# Editing an antibody Fv against a PhnB-like protein

The target was a PhnB-like domain-containing protein, possibly represented by just one of its domains.

Target sequence: MPDLNPYLSFRTDARPALEFYQSVLGGELGISVFGDFPDMVQDPSQQDLVMHGQLNTPDGLVLMASDTPDGMTYEKPQGISVSLSGNTQEVTQQVWDKLSEGATLTMPLDVPPWGGTFGMLVDRFGIAWRLHGDPE

Starting Fv: VH: QVQLVQSGAEVKKPGESLKISCKGSGYTFSDGQIGWVRQKPGKGLEWVGIINLKVDYIRYSPSFQGLVTFSADKSSSTAYLQWSSLQASDTAIYYCARANSFFFRYALDVWGQGTTVTVSS VL: QSVLTQPPSASGTPGQRVTISCSGGSSNMERVPVNWYQQLPATAPKLLIYNNDQRPSGVSDRFSGSKSGTSASLAISGLQSVDEADYFCAAYDLSTKGLLFGGGTKLTVL

The predicted pose of the binder on its target:
């Protein structure tokens, strides 16, 4: 079966970002670094960069990330966000409280025109999120 | 084309009740939100609160909780701000404004002309 | 608790560039977007800038906004006599979940 999930690119912050998302969402985190594959990067300072990281949440959500080695262009993502919906308003508030630590709150979590709760933020690692808590 | 038209000026005595209106046109009024803003003579703007017409949700500023009541008549595209007992300190201009909260919390993009309320003995 | 502080007045001569500041705290203003409103004499306020630096349709590009940390700024280039007005910054108040206005700046065009 095909899967579709976010794959986040970082300059060098993939590990702390994934660990943060694990602390927010729970689940199991697997990380492979470039140093696990000796021929991929020659610079010893880049061997600990994340080649592939994956968070599998208890609810079956998947979030992937990697770092960008020197010699490749890194650009901060724009015009895209990770959307988390389908939770209760209470669970959404709990996730929001954790994600929002150190974040810019582009739209603070509150009652939107259509009901329930909705908010948007850019987290401390530069990833844009949208959270929607279902109406009662 | 989008307009909010407010009811005319009011002169009242302390203790009297009052209901002022804000009529919307040029958009789907019942799907929107209306914010209320007070401006006392010679002073700045103060948030009174918001009514969300789609889901019948109201939030008052703490300074106005228990002092005013919001309501609306969706069939006439009209929002109301109401006092049960006016005080002299309620003397001000009261604006209604459309709150565009989908992208930005409480960007007030269309304003009524204001209703001047004078409360004196 | 949350307060948006503006200078009570500002002035300039026609053709100059004038800036109006708006400062707040790190627990609120730094975290949320800032909007700006213009209130011409004896009229209702008008949305001038939203989301820190965006102009609604119909607002002159002589008006620009910016925000850095706990400070936001409204700039007016090519100052004109018709710009004489009160200017208010505004932001969502995280503690009250309402709208917070600065005290306003009266701009005089000399």
């Amino acid at each position: 079966m095909p899967d579709l999930n976010p794959y986040l690119s970082f300059r060098t912050d993939a590990r702390p970002a994934l660990e943060f998302y694990q602390s927010v969402l729970g689940g199991e985190l697997g990380i492979s670094v470039f140093g696990d594959f000796p021929d991929m990067v020659q610079d010893p300072s880049q061997q600990d960069l994340v080649m592939h990281g994956q968070l599998n949440t208890p609810d079956g959500l998947v979030l992937m990330a990697s770092d960008t080695p020197d010699g490749m262009t890194y650009e901060k993502p724009q015009g895209i966000s990770v959307s988390l919906s389908g939770n209760t308003q209470e669970v959404t508030q709990q996730v929001w409280d954790k994600l929002s630590e150190g974040a810019t709150l582009t739209m603070p979590l509150d009652v939107p025109p259509w009901g329930g709760t909705f908010g948007m933020l850019v987290d401390r690692f530069g990833i844009a999120w949208r959270l929607h808590g279902d109406p009662e | 084309q989008v307009q909010l038209v407010q009811s005319g000026a009011e002169v009242k005595k302390p203790g009297e009740s009052l209901k002022i209106s804000c009529k919307g046109s040029g958009y789907t009024f019942s799907d929107g939100q209306i914010g209320w803003v007070r401006q006392k003579p010679g002073k700045g703007l103060e948030w009174v609160g918001i009514i969300n017409l789609k889901v019948d949700y109201i939030r008052y500023s703490p300074s106005f909780q228990g002092l005013v009541t919001f309501s609306a008549d969706k069939s006439s595209s009209t929002a109301y701000l109401q006092w049960s007992s006016l005080q002299a300190s309620d003397t001000a201009i009261y604006y209604c404004a459309r709150a565009n909260s989908f992208f930005f919390r409480y960007a007030l993009d269309v304003w009524g002309q204001g209703t001047t309320v004078t409360v004196s003995s | 608790q949350s307060v948006l502080t503006q200078p009570p007045s500002a002035s300039g001569t026609p053709g100059q560039r004038v800036t109006i500041s708006c400062s707040g705290g790190s627990s609120n203003m730094e975290r949320v977007p800032v909007n700006w409103y213009q209130q011409l004499p004896a009229t209702a306020p008008k949305l001038l800038i939203y989301n820190n630096d965006q102009r609604p349709s119909g607002v002159s590009d002589r008006f620009s906004g910016s925000k850095s940390g706990t400070s936001a700024s409204l700039a007016i280039s090519g100052l004109q006599s018709v710009d004489e007005a009160d200017y208010f910054c505004a932001a969502y108040d995280l503690s009250t979940k309402g709208l917070l206005f600065g005290g306003g700046t009266k701009l005089t065009v000399l």

The site ran from Ser100, in a helix, through a strand at Thr104 to Met107 and a proline-rich loop at Pro108 to Gly115, to Phe118. It offered hydrophobic side chains, backbone hydrogen-bonding groups and the acidic Asp110.

All complexes and binding outcomes here were computed, not measured. Binder residues carry VH or VL and are numbered sequentially along each chain; unlabelled residues belong to the target. The baseline was the best design so far, initially the starting Fv.

## Design 1

VH Phe103Asn + VH Arg105Asn + VL Val32Tyr sharply reduced predicted binding. VH Arg105 had lain against Met107, Pro108 and Asp110 and hydrogen-bonded to the backbone of Pro108, Asp110 and Phe118. Asparagine was probably too short for that network. The other two positions had only grazed the target. No reliable pose emerged, so the new contacts were unknown.

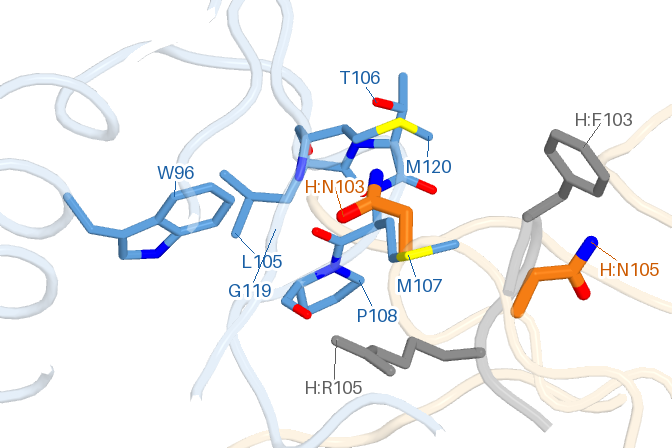
VH Arg105Asn and VH Phe103Asn on the baseline pose near Met107, Pro108 and Met120, with old side chains gray, new ones orange and target residues blue. In every panel, a dashed line is a polar contact in that particular model; a bond that most other predictions lack is treated as absent in the text.

## Design 2

VH Val55Phe + VH Phe102Gln + VH Phe103Tyr scored far below the baseline. VH Val55 had rested on Gly115, where a ring may have been too bulky. Glutamine removed the aromatic group that VH Phe102 had set against Trp114, while VH Phe103 had been peripheral. Without a dependable model, the cause remained open.

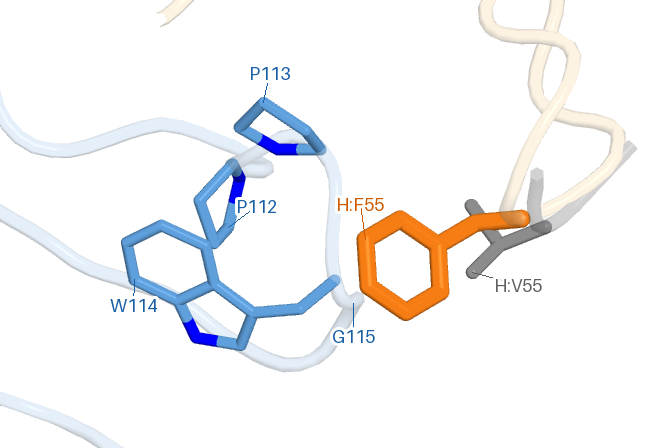
VH Val55Phe on the baseline pose, beside Trp114 and Gly115.

## Design 3

With VL Arg31Asp + VL Tyr92Phe + VL Leu94Asp, predicted binding fell steeply. VL Arg31 had hydrogen-bonded to the Ser100 backbone and lain against Leu105, with which it also shared a main-chain hydrogen bond. VL Tyr92 had hydrogen-bonded to Asp110, and VL Leu94 had covered Leu105 and Pro108. The pose became uncertain, plausibly because two hydrogen-bond donors were removed and a charge faced a hydrophobic patch.

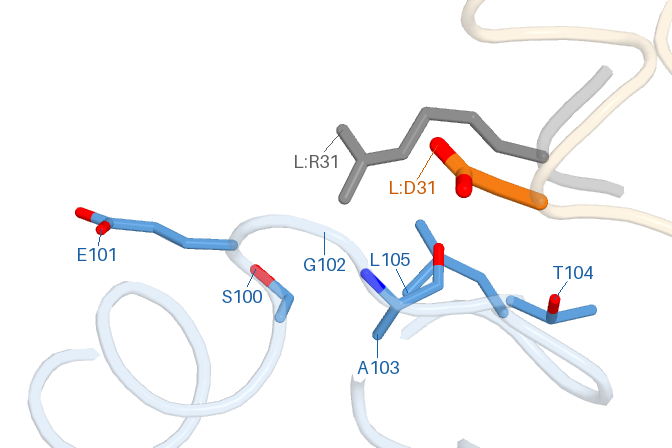
VL Arg31Asp on the baseline pose, near Ser100 and Leu105.

## Design 4

VH Arg59Ser + VL Arg31Lys + VL Tyr92Leu also scored far below the baseline, with no trustworthy pose. Asp110 had formed a salt bridge with VH Arg59 and a hydrogen bond with VL Tyr92. Serine lacks the charge and leucine the hydroxyl, so the acid probably lost both partners.

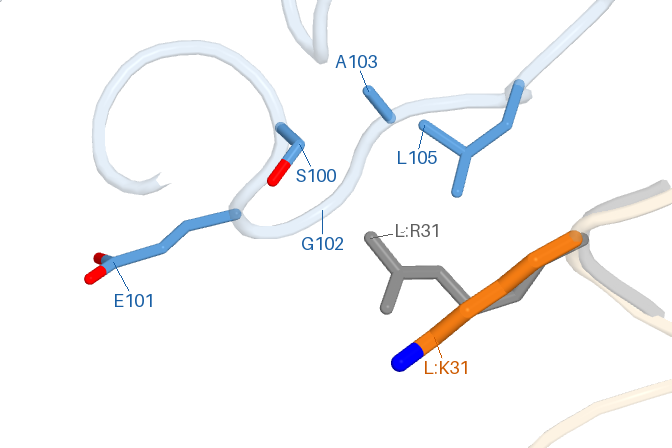
VL Arg31Lys on the baseline pose, near Ser100, Glu101 and Leu105.

## Design 5

Predicted binding was greatly reduced by VH Arg59Lys + VH Phe104Leu + VL Arg31Lys. VH Phe104 had only brushed Met107. The lysines preserved charge, yet the complex could not be modelled confidently. Arginine's flat, multi-donor guanidinium group may therefore have mattered at Asp110, the Ser100 backbone or both.

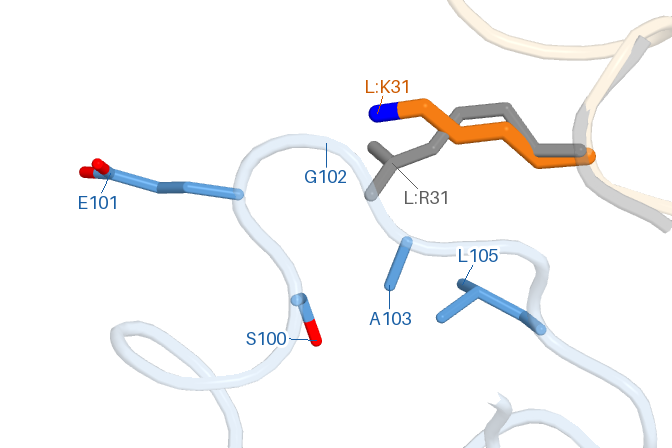
VL Arg31Lys with Ser100, Ala103 and Leu105.

## Design 6

VH Arg105Asp + VL Arg31Glu fell far below the baseline and gave no reliable pose. Both arginines had hydrogen-bonded to the target backbone, presumably to carbonyl oxygens, to which carboxylates cannot donate. The new VH aspartate may also have repelled Asp110.

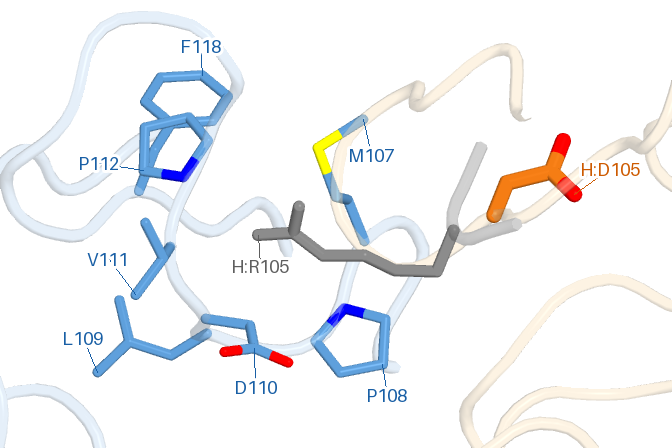
VH Arg105Asp on the baseline pose, near Pro108, Asp110 and Phe118.

## Design 7

VL Val32Asp + VL Tyr92Phe strongly reduced predicted binding. Phenylalanine kept the ring that had met Pro108 and Asp110 but lacked the hydroxyl for bonding to the acid. VL Val32 had lightly touched Leu105 and Pro108, likely poor neighbours for a charge. Either edit could explain why no clear pose was found.

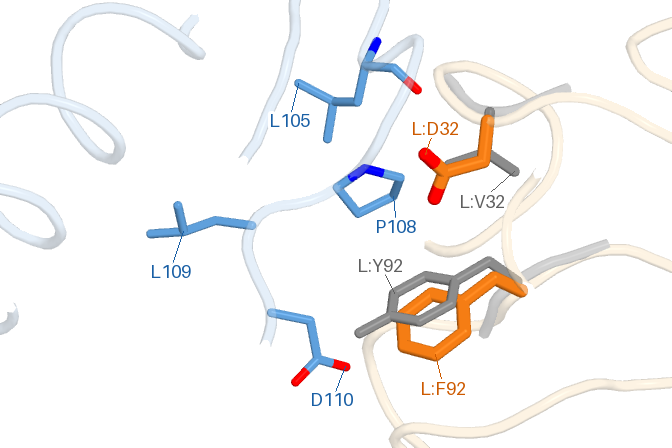
VL Tyr92Phe and VL Val32Asp on the baseline pose, near Leu105, Pro108 and Asp110.

## Design 8

VH Arg59Pro + VL Arg31His + VL Leu94Phe scored well below the baseline, a large drop that left the pose undetermined. Proline could not preserve the Asp110 salt bridge and may have distorted CDR-H2. Histidine had less reach toward Ser100, and phenylalanine may have crowded Leu105 and Pro108.

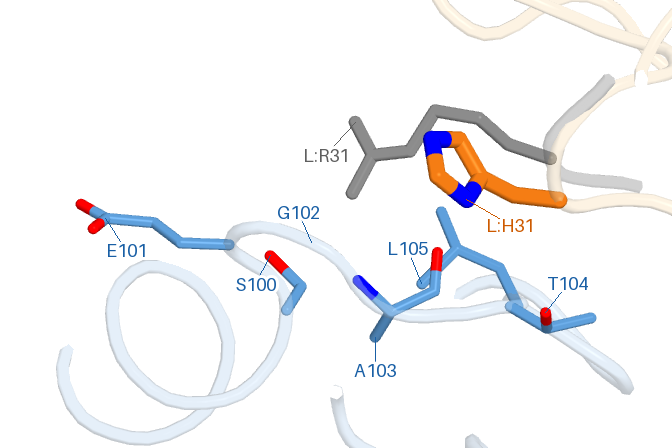
VL Arg31His on the baseline pose, near Ser100 and Leu105.

## Design 9

VH Ser101Trp + VH Phe104Ser improved predicted binding. VH Ser101 had only skimmed Met107 and Pro113, whereas tryptophan nestled against Met107, Pro112, Pro113, Trp114 and Phe118. VH position 104 stayed in slight contact with Met107. Elsewhere, VH Arg105 gained a hydrogen bond to the Val111 backbone, and VH Phe102 lost its packing against Trp114.

Covering this hydrophobic surface with a broad ring was a plausible source of the gain, although neither edit was tested alone. Both entered the baseline.

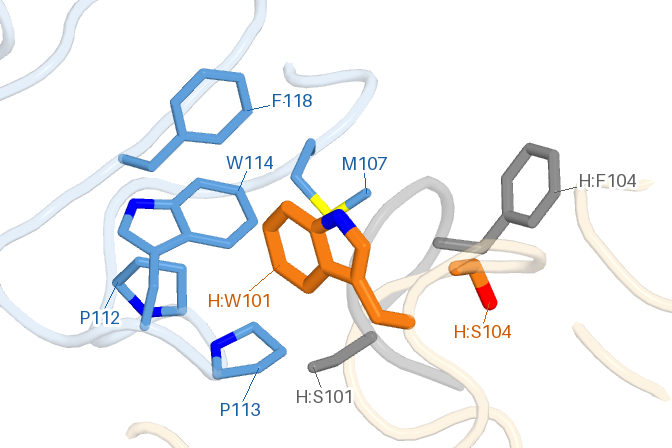
VH Ser101Trp and VH Phe104Ser with Met107, Pro112, Pro113, Trp114 and Phe118.

## Design 10

VH Gln33Val + VL Arg31Ser + VL Pro33Val scored far below the new baseline, without a credible pose. Serine probably could not reach the Ser100 backbone as arginine had. VL Pro33 had sat against Thr106 and may have stiffened CDR-L1, while VH Gln33 had made only glancing contact with Val111 and Pro113.

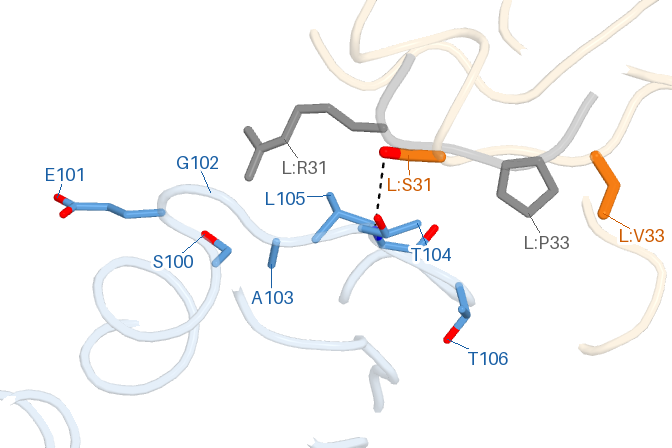
VL Arg31Ser and VL Pro33Val near Ser100, Leu105 and Thr106.

## Design 11

Predicted binding dropped sharply with VL Arg31Ile + VL Tyr92Leu. Both replacements could in principle pack against Leu105 or Pro108, but neither side chain could hydrogen-bond to Ser100 or Asp110. No convincing pose remained, suggesting that hydrophobic contact alone was insufficient at one or both positions.

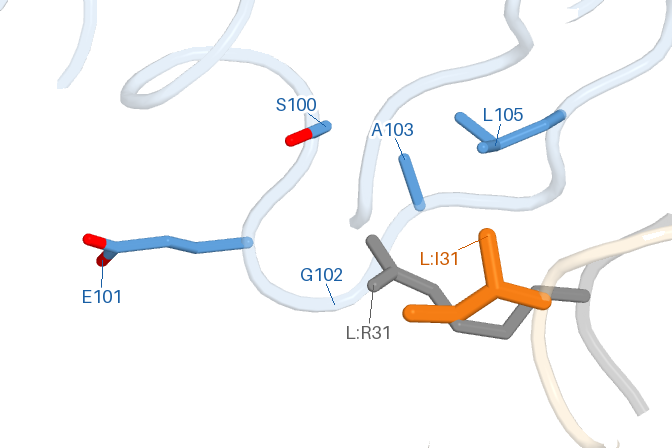
VL Arg31Ile near Ser100 and Leu105.

## Design 12

VH Tyr57Lys + VH Ser104Ile + VL Arg31Leu greatly reduced predicted binding. Lysine replaced the ring that had covered Val111, and leucine removed the side-chain donor for Ser100. VH Ser104 had scarcely met Met107. With the pose unresolved, the separate effects were unknown.

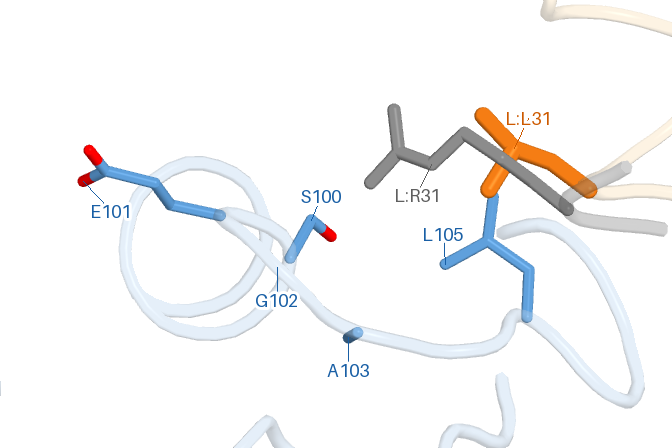
VL Arg31Leu near Ser100 and Leu105.

## Design 13

VH Tyr57Ala + VL Tyr92Asn landed far below the baseline and yielded no dependable pose. The two rings had packed against the target loop, one at Val111 and the other at Pro108 and Asp110. Alanine offered little surface, and asparagine, though polar, probably lacked tyrosine's reach and packing.

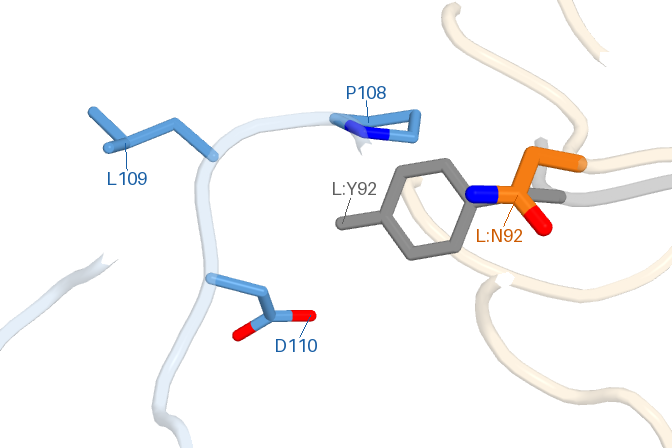
VL Tyr92Asn near Pro108, Leu109 and Asp110.

## Design 14

VH Asn52Tyr + VH Trp101Asp + VL Lys97Arg scored above the baseline. VH Asn52 had hydrogen-bonded to the Pro112 backbone; tyrosine instead bonded to the Val111 backbone and lay across Val111, Pro112 and Pro113. VL Lys97 had been at the fringe of Asp110, whereas arginine formed a salt bridge with it. VH Gln33 gained packing against Pro113, and VL Tyr92 lost its packing against Asp110 but kept the hydrogen bond.

VH Asp101 only grazed Met107 and Pro113, giving up tryptophan's broad contact. The new tyrosine and salt bridge may have more than compensated, so the gain did not show that aspartate itself helped. All three edits were carried forward.

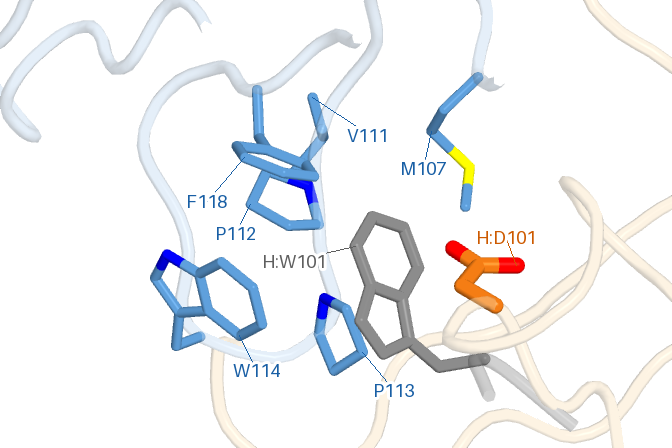
VH Trp101Asp with Met107, Pro112, Pro113, Trp114 and Phe118.

## Design 15

With VH Tyr57Ser + VH Arg105Gln + VL Arg31Tyr, predicted binding was greatly reduced and the pose was uncertain. In this baseline, VH Arg105 had packed against Met107 and Asp110 and bonded to the backbone of Pro108 and Phe118, a span the shorter, neutral glutamine probably could not match. Serine removed the ring over Val111, and tyrosine may have been poorly shaped to bond to Ser100.

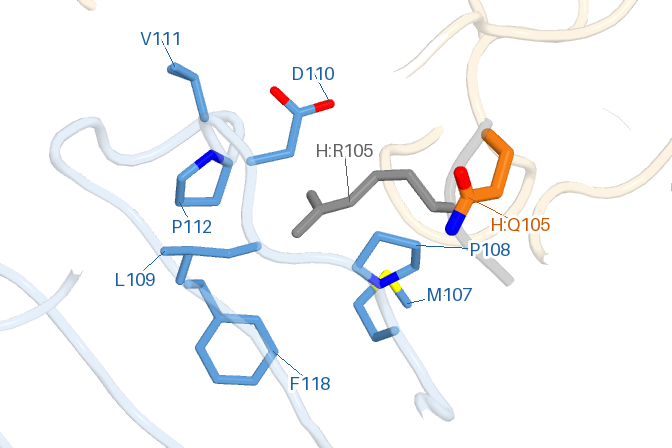
VH Arg105Gln near Met107, Pro108, Asp110 and Phe118.

## The best design and what the target favored

Design 14 was best overall and scored far above the starting Fv, with a confidently modelled interface. Its net edits were VH Asn52Tyr + VH Ser101Asp + VH Phe104Ser + VL Lys97Arg.

Final Fv: VH: QVQLVQSGAEVKKPGESLKISCKGSGYTFSDGQIGWVRQKPGKGLEWVGIIYLKVDYIRYSPSFQGLVTFSADKSSSTAYLQWSSLQASDTAIYYCARANDFFSRYALDVWGQGTTVTVSS VL: QSVLTQPPSASGTPGQRVTISCSGGSSNMERVPVNWYQQLPATAPKLLIYNNDQRPSGVSDRFSGSKSGTSASLAISGLQSVDEADYFCAAYDLSTRGLLFGGGTKLTVL

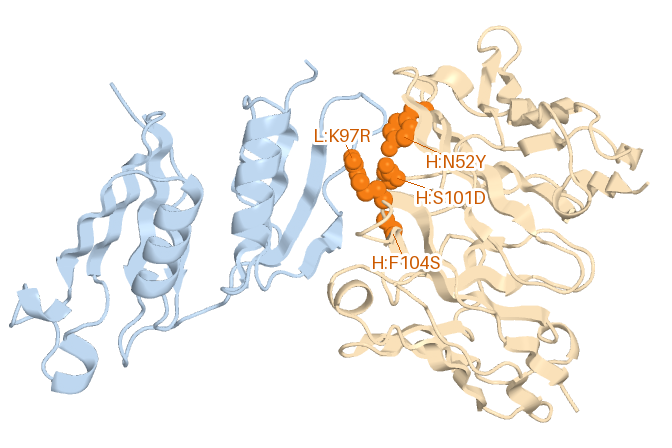
The whole final complex, with the target pale blue, the binder pale orange and side chains differing from the start as orange spheres.

The predictions favored long hydrogen-bond donors directed at the target backbone: VH Arg105 at Pro108 and Phe118, and VL Arg31 at Ser100. They also favored surrounding Asp110 with VH Arg59, VL Arg97 and the hydroxyl of VL Tyr92.

Hydrophobic parts of the site were matched by rings and compact nonpolar side chains. VH Tyr52 and VH Tyr57 covered Val111, with VH Tyr52 extending over both adjacent prolines and VH Gln33 meeting Pro113. VH Val55 lay against Trp114 and Gly115, VL Leu94 against Leu105 and Pro108, and VL Pro33 against Thr106. VH positions 101 and 104 tolerated very different side chains.

Every edit came in combination, so individual contributions remained inferences. Overall, the predictions favored building on lightly engaged positions and avoiding replacement of VH Arg59, VH Arg105 or VL Arg31, loss of the rings at VH Tyr57 and VL Tyr92 or of the latter's hydroxyl, and acidic side chains beside Leu105 and Pro108.